Target, a non-specific lipid-transfer protein from Mesangiospermae: MASLKVTMAFMMLLLLQESEAAISCNDVTKNLMPCVSYLMSGSGKPPSACCDGAKALSLAATSSDDKKAACECIKSVAGNVKYNAKLAEDLPGNCGITLPFSISAGIDCSKIS

Starting antibody Fv, with heavy (HC) and light (LC) chains each numbered sequentially: VH: EVQLVESGGGLVQPGGSLRLSCAASGFTLSNYFMHWVRQAPGKGLEWVAYIFDGINFKSYADSVKGRFTISADTSKNTAYLQMNSLRAEDTAVYYCARVDPVEGDDDDDYGPETIRYWGQGTLVTVSS VL: DIQMTQSPSSLSASVGDRVTITCRASQSIKNYLAWYQQKPGKAPKLLIYSASTLQSGVPSRFSGSRSGTDFTLTISSLQPEDFATYYCQQGKRLPYTFGQGTKVEIK

Modelled complex:
Amino acid sequence: MASLKVTMAFMMLLLLQESEAAISCNDVTKNLMPCVSYLMSGSGKPPSACCDGAKALSLAATSSDDKKAACECIKSVAGNVKYNAKLAEDLPGNCGITLPFSISAGIDCSKIS
Amino acid sequence: EVQLVESGGGLVQPGGSLRLSCAASGFTLSNYFMHWVRQAPGKGLEWVAYIFDGINFKSYADSVKGRFTISADTSKNTAYLQMNSLRAEDTAVYYCARVDPVEGDDDDDYGPETIRYWGQGTLVTVSS
Amino acid sequence: DIQMTQSPSSLSASVGDRVTITCRASQSIKNYLAWYQQKPGKAPKLLIYSASTLQSGVPSRFSGSRSGTDFTLTISSLQPEDFATYYCQQGKRLPYTFGQGTKVEIK
Repeated sequence: MASLKVTMAFMMLLLLQESEAAISCNDVTKNLMPCVSYLMSGSGKPPSACCDGAKALSLAATSSDDKKAACECIKSVAGNVKYNAKLAEDLPGNCGITLPFSISAGIDCSKIS
Repeated sequence: EVQLVESGGGLVQPGGSLRLSCAASGFTLSNYFMHWVRQAPGKGLEWVAYIFDGINFKSYADSVKGRFTISADTSKNTAYLQMNSLRAEDTAVYYCARVDPVEGDDDDDYGPETIRYWGQGTLVTVSS
Repeated sequence: DIQMTQSPSSLSASVGDRVTITCRASQSIKNYLAWYQQKPGKAPKLLIYSASTLQSGVPSRFSGSRSGTDFTLTISSLQPEDFATYYCQQGKRLPYTFGQGTKVEIK
């Protein structure tokens, strides 16, 4: 009797600890597509479409899990491309947004809260 | 001369699968954003997916994500759209498209991304 | 998603007429607007990009303009080869979205 109640509570706690981010890598790459050419071979300020995508992603990433999912996606794709690190570092400021991480292949996504 | 040639369309039952191909010539496919856009009979145009194969950057419309997979084979200069779990509403002519950045205008150094080249399309019919 | 409202759905015109087609975006898309021509059984063909820039090889009788979120395609003197369906498309955000089309027919 008491053992069953403890087992049910433990199973409910396990189910509550399972979470999935609402933001997928599909969402990230959809929003950030307009930034790719700029970060690879551009100069000057980011295209308006790039900034709009980055801002939409920043606003949509409301939970810690969302931010970590977006971070892991960006880390994965940034590792596959030669990009201008200065343009990537300056992108949030040039678009008037704040990101909880740098755009780079070296991001530590575990530090995002 | 830039050319895009789609193939692989046909008649398929609901729940079936098809693989579309887009053979590119006149340019290196992996250096460009390649898109699929579809048009249901008598209807407007709907964006489906893109790939920038040089960095495996890709995304899908909500209506097809989880069912369709876009890919490319650089050695064949060809993009693919693997379509699984097909539904009647997937019936359309599927166009392969190359999207180019354009020269900046009033707003940007890089202009809006524009569908500059289209293939002739391949018809997919999903019907019992 | 950004909705594109195109009008009219169809029009009848004679060779030599001035034709205007309009498209309205549901939110600001700046100049990220393209116009396409599509003939039956054929793929769309780019006419205008960046709202007002004529694609190479497109006759100068085609022009595009923008006022805020309102966009206009003008054919200054309609030719026999211009009878087709025309679409606007926003390229600011994915998914790309298209107007429903305007069929231009011979009167």

All structures and binding outcomes described here are computational predictions, not measurements.

## Variant 1: HC 33 and 57

The likely effect of HC F to I at position 33 and F to Y at position 57 is that predicted binding gets much weaker. In the starting design, which is the first reference, HC F33 (CDR-H1) rests on target M33 and V36, and HC F57 (CDR-H2) on target T29, L32, V36 and V77. The variant cannot be placed reliably on the target. Losing a ring or adding a hydroxyl could each disturb this largely nonpolar patch.

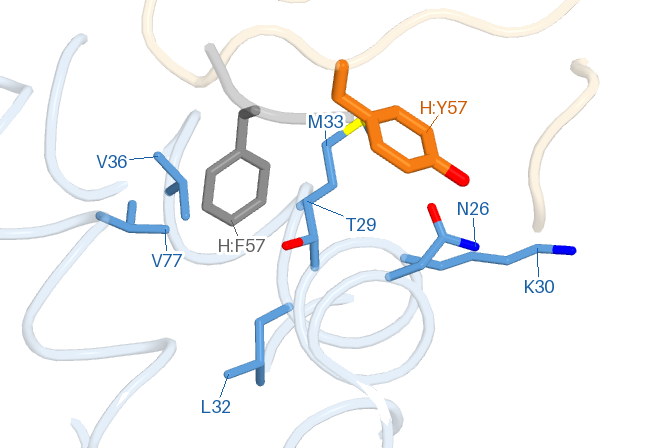
HC F to Y at position 57, with the old side chain gray, the new one orange, and target residues including T29, V36 and V77 blue. Throughout, dashed lines are the polar contacts of just the one model drawn; the description keeps to bonds found in a majority of the models.

## Variant 2: HC 52 and 59

HC F to L at position 52 with S to M at position 59 seems to diminish computed affinity sharply. In the reference CDR-H2, F52 covers target V36 and M40, while S59 hydrogen-bonds to target N26 and lies against T29 and K30. No dependable binding mode emerges, so reduced coverage at 52 and crowding at 59 are only possible explanations.

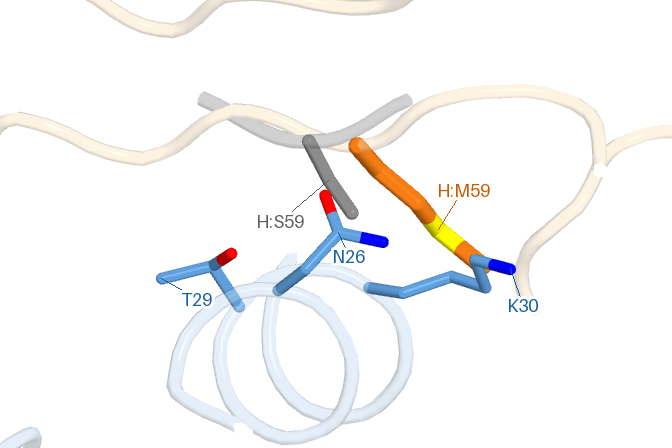
HC S to M at position 59, beside target N26, T29 and K30.

## Variant 3: HC 55

Probably, HC I to R at position 55 leaves the modelled binder holding the target more tightly. The CDR-H2 isoleucine contacts target N80 and V81, whereas arginine lies against N80 and hydrogen-bonds to its backbone. HC N56 gains hydrogen bonds to target S76 and N80, and HC K65 reaches target N26. A polar side chain appears to suit this helix end. This variant becomes the reference.

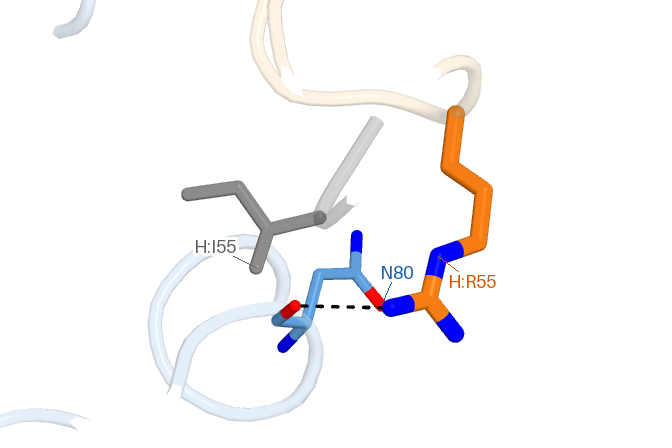
HC I to R at position 55, beside target N80.

## Variant 4: HC 59 and LC 92

The binder with HC S to A at position 59 and LC K to F at position 92 is predicted to outbind the reference. HC A59 stays against target T29 and K30 but gives up serine's hydrogen bonds to target N26, and HC Y60 also loses contacts. LC F92 (CDR-L3) covers target S48, A49 and D52 as lysine does. The salt bridge to D52 passes to LC R93, which releases target N31. That handover may offset the lost charge, although neither change is tested alone. Both are carried forward.

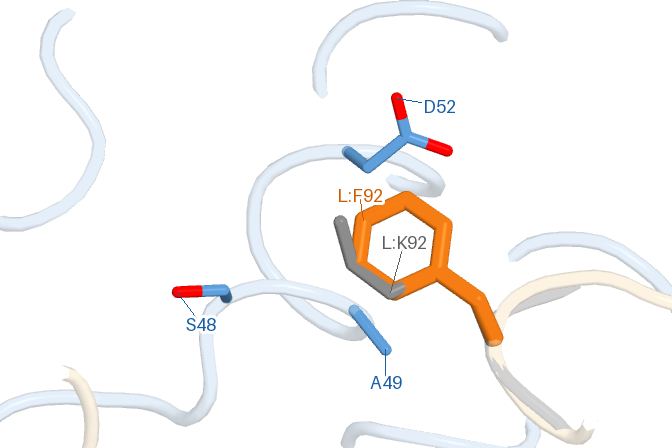
LC K to F at position 92, with target S48, A49 and D52.

## Variant 5: HC 57 and 58

The expected effect of HC F to L at position 57 and K to L at position 58 is that binding gets stronger. HC L57 touches target T29, V36 and V77, just as phenylalanine does, and HC 58 keeps its backbone hydrogen bond to T29. HC F52 loses contact with target V36. These contacts do not explain the gain. Both leucines enter the reference.

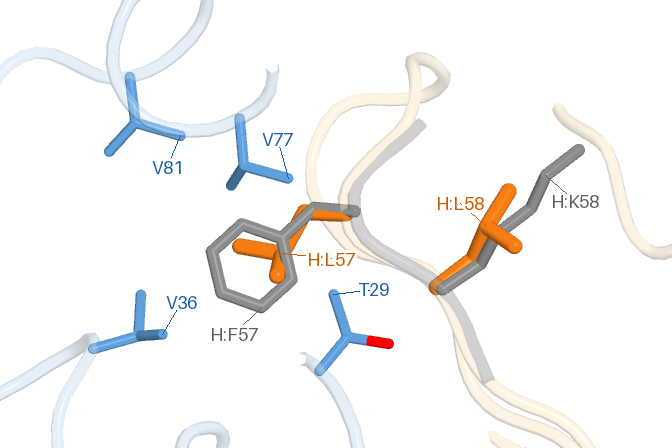
HC F to L at position 57 and K to L at position 58, near target T29, V36, V77 and V81.

## Variant 6: HC 109 and LC 32

HC D to E at position 109 with LC Y to I at position 32 seems to leave predicted affinity intact. HC D109 (CDR-H3) forms a salt bridge with target K45, whereas glutamate only grazes target G44 and K45. LC Y32 (CDR-L1) hydrogen-bonds to the backbone of target A49, and isoleucine makes no lasting contact. These interactions appear dispensable. The reference is unchanged.

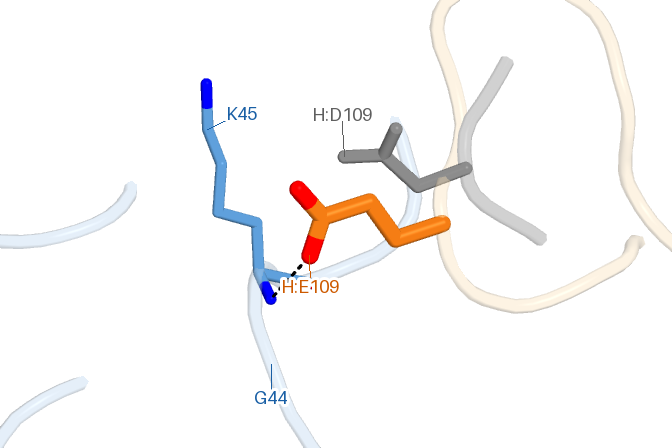
HC D to E at position 109, near target G44 and K45.

## Variant 7: HC 50

Probably, HC Y to F at position 50 leaves the modelled complex about as tight. The CDR-H2 ring stays on target M33 but loses contact with target T29, including the hydroxyl's bond to its backbone. HC D108 and D109 also shed contacts. The hydroxyl seems to add little, and the reference keeps tyrosine.

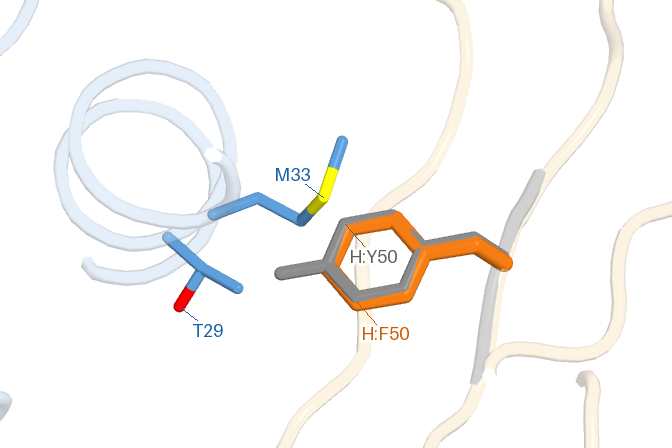
HC Y to F at position 50, with target T29 and M33.

## Variant 8: HC 55

The binder with HC R to H at position 55 roughly matches the reference in predicted binding. Histidine lies against target N80 without arginine's hydrogen bond. The earlier gain over isoleucine may therefore reflect polarity more than that particular bond. Arginine is retained.

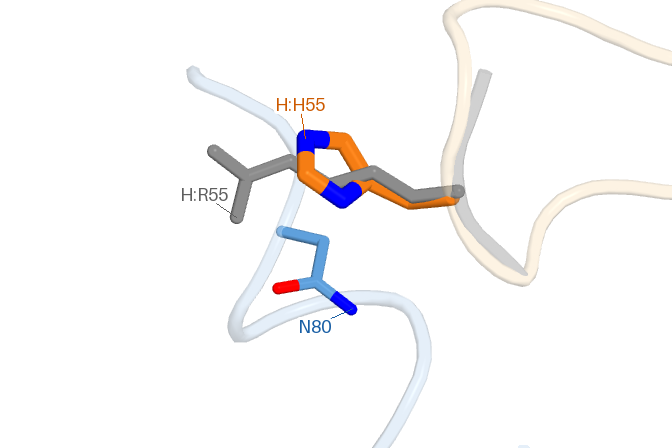
HC R to H at position 55, beside target N80.

## Variant 9: HC 108

The likely effect of HC D to L at position 108 is that computed binding gets neither stronger nor weaker. The CDR-H3 aspartate hydrogen-bonds to target S48, while leucine leans on target K45 instead. HC D109 loses its packing against K45, and HC Y110 its bond to target S43. This loop region appears to tolerate rearrangement. The change is not kept.

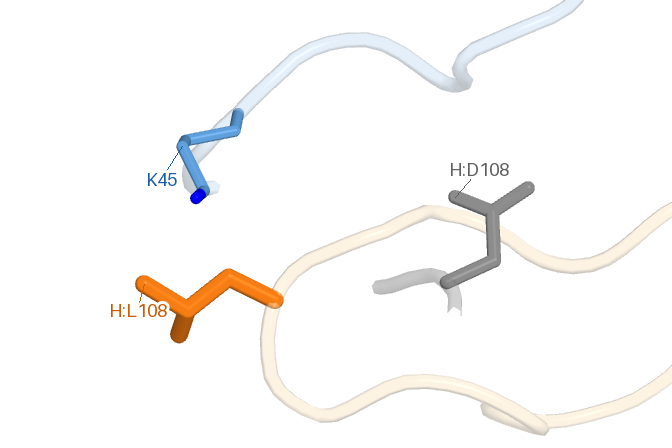
HC D to L at position 108, beside target K45.

## Variant 10: LC 30 and 94

LC K to S at position 30 with L to S at position 94 seems to diminish predicted affinity greatly. In the reference, LC K30 (CDR-L1) touches target S48, and LC L94 (CDR-L3) sits against target K30 and M33. The variant has no reliable pose. A small polar serine plausibly leaves M33 poorly covered, but the changes cannot be separated.

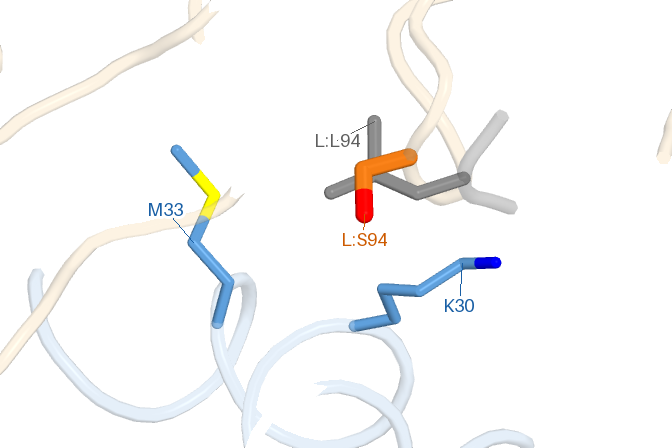
LC L to S at position 94, with target K30 and M33.

## Variant 11: HC 57 and LC 94

Probably, HC L to K at position 57 with LC L to M at position 94 leaves the modelled binder holding the target far less tightly. The reference leucines cover target T29, V36 and V77, and target K30 and M33, respectively. No convincing complex is obtained. Burying a lysine charge among valines would be costly, though the flexible methionine may also contribute.

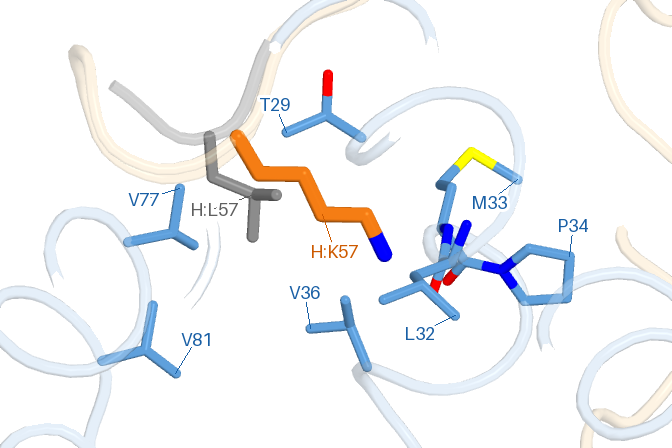
HC L to K at position 57, among target residues including T29, M33, V36 and V77.

## Variant 12: HC 59 and 113

The binder with HC A to S at position 59 and E to R at position 113 is predicted to underperform the reference by a wide margin. Serine regains a hydrogen bond to the backbone of target N26 but leaves target T29. HC E113 (CDR-H3) hydrogen-bonds to target S37, whereas arginine finds no stable partner, and HC D109 and Y110 lose contacts too. Because earlier references accommodate serine, the charge reversal is a plausible but unproven cause.

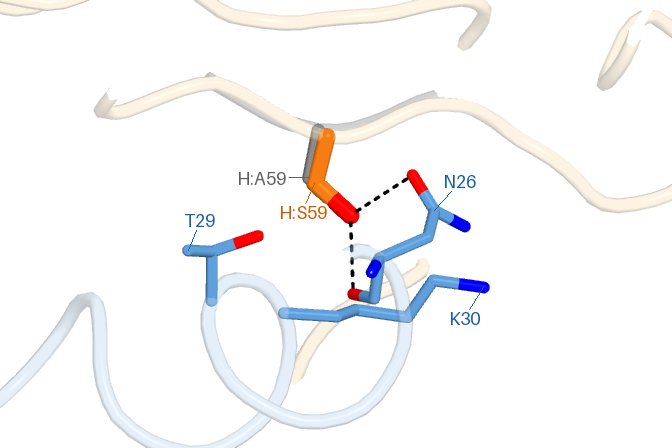
HC A to S at position 59, with target N26, T29 and K30.

## Variant 13: HC 57

The expected effect of HC L to H at position 57 is that binding gets weaker. Histidine still touches target V36 and V77 but not T29. HC Y50 and A59 also stop packing against T29, and HC D108 loses its bond to the backbone of target S48. A polar ring appears to fit this site less well than leucine, which is retained.

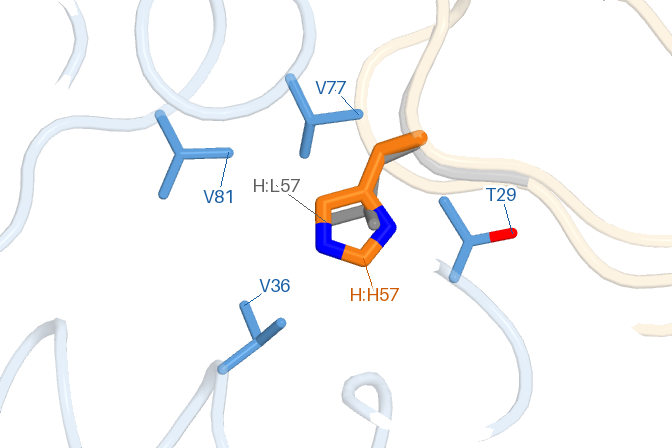
HC L to H at position 57, near target T29, V36, V77 and V81.

## Variant 14: HC 110 and LC 30

HC Y to W at position 110 with LC K to N at position 30 seems to leave computed affinity intact. In CDR-H3, tryptophan keeps tyrosine's contacts with target Y38 and P47, trading a hydrogen bond to the target S43 backbone for contact with G42. LC N30 hydrogen-bonds to target S48, while HC D108 ceases to. These exchanges may balance, and neither change is kept.

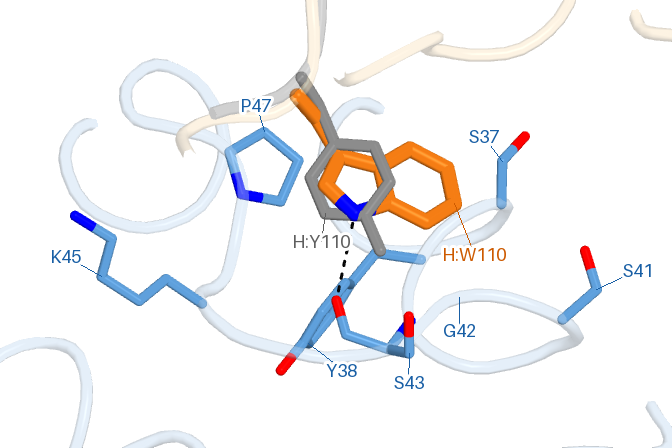
HC Y to W at position 110, with target residues including Y38, G42, S43 and P47.

## Final design and target preferences

The best design is variant 5, predicted to bind far better than the start. It carries HC R55, L57, L58 and A59, and LC F92.

Final sequence: VH: EVQLVESGGGLVQPGGSLRLSCAASGFTLSNYFMHWVRQAPGKGLEWVAYIFDGRNLLAYADSVKGRFTISADTSKNTAYLQMNSLRAEDTAVYYCARVDPVEGDDDDDYGPETIRYWGQGTLVTVSS VL: DIQMTQSPSSLSASVGDRVTITCRASQSIKNYLAWYQQKPGKAPKLLIYSASTLQSGVPSRFSGSRSGTDFTLTISSLQPEDFATYYCQQGFRLPYTFGQGTKVEIK

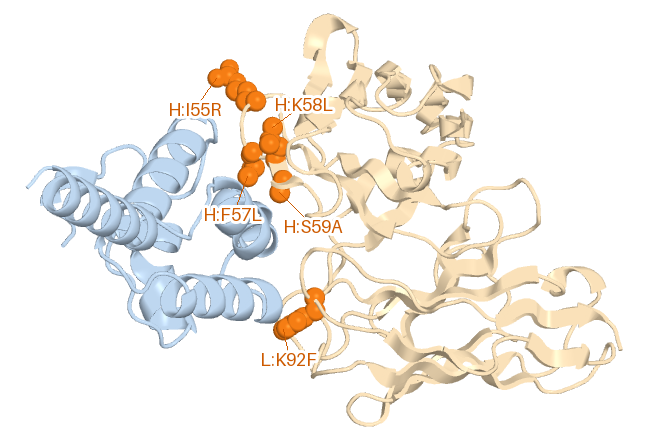
The final complex, with the target pale blue, the binder pale orange, and side chains that differ from the start as orange spheres.

The predictions favor nonpolar coverage of target T29, M33, V36, M40 and V77, supplied by rings at HC 33, 50 and 52 and leucines at HC 57 and LC 94. They also favor arginine or histidine at HC 55, beside target N80. Leucine at HC 58, alanine at HC 59, phenylalanine at LC 92 and glutamate at HC 113 are supported only by paired changes. HC 108 to 110 and LC 30 and 32 tolerate the substitutions in the neutral variants, without predicted gain.

The clearest thing to avoid is a polar or charged side chain at HC 57. Shrinking the rings at HC 33 or 52, enlarging HC 59, replacing LC L94 and reversing the charge at HC 113 also look risky, although each accompanies a large predicted loss only alongside another change.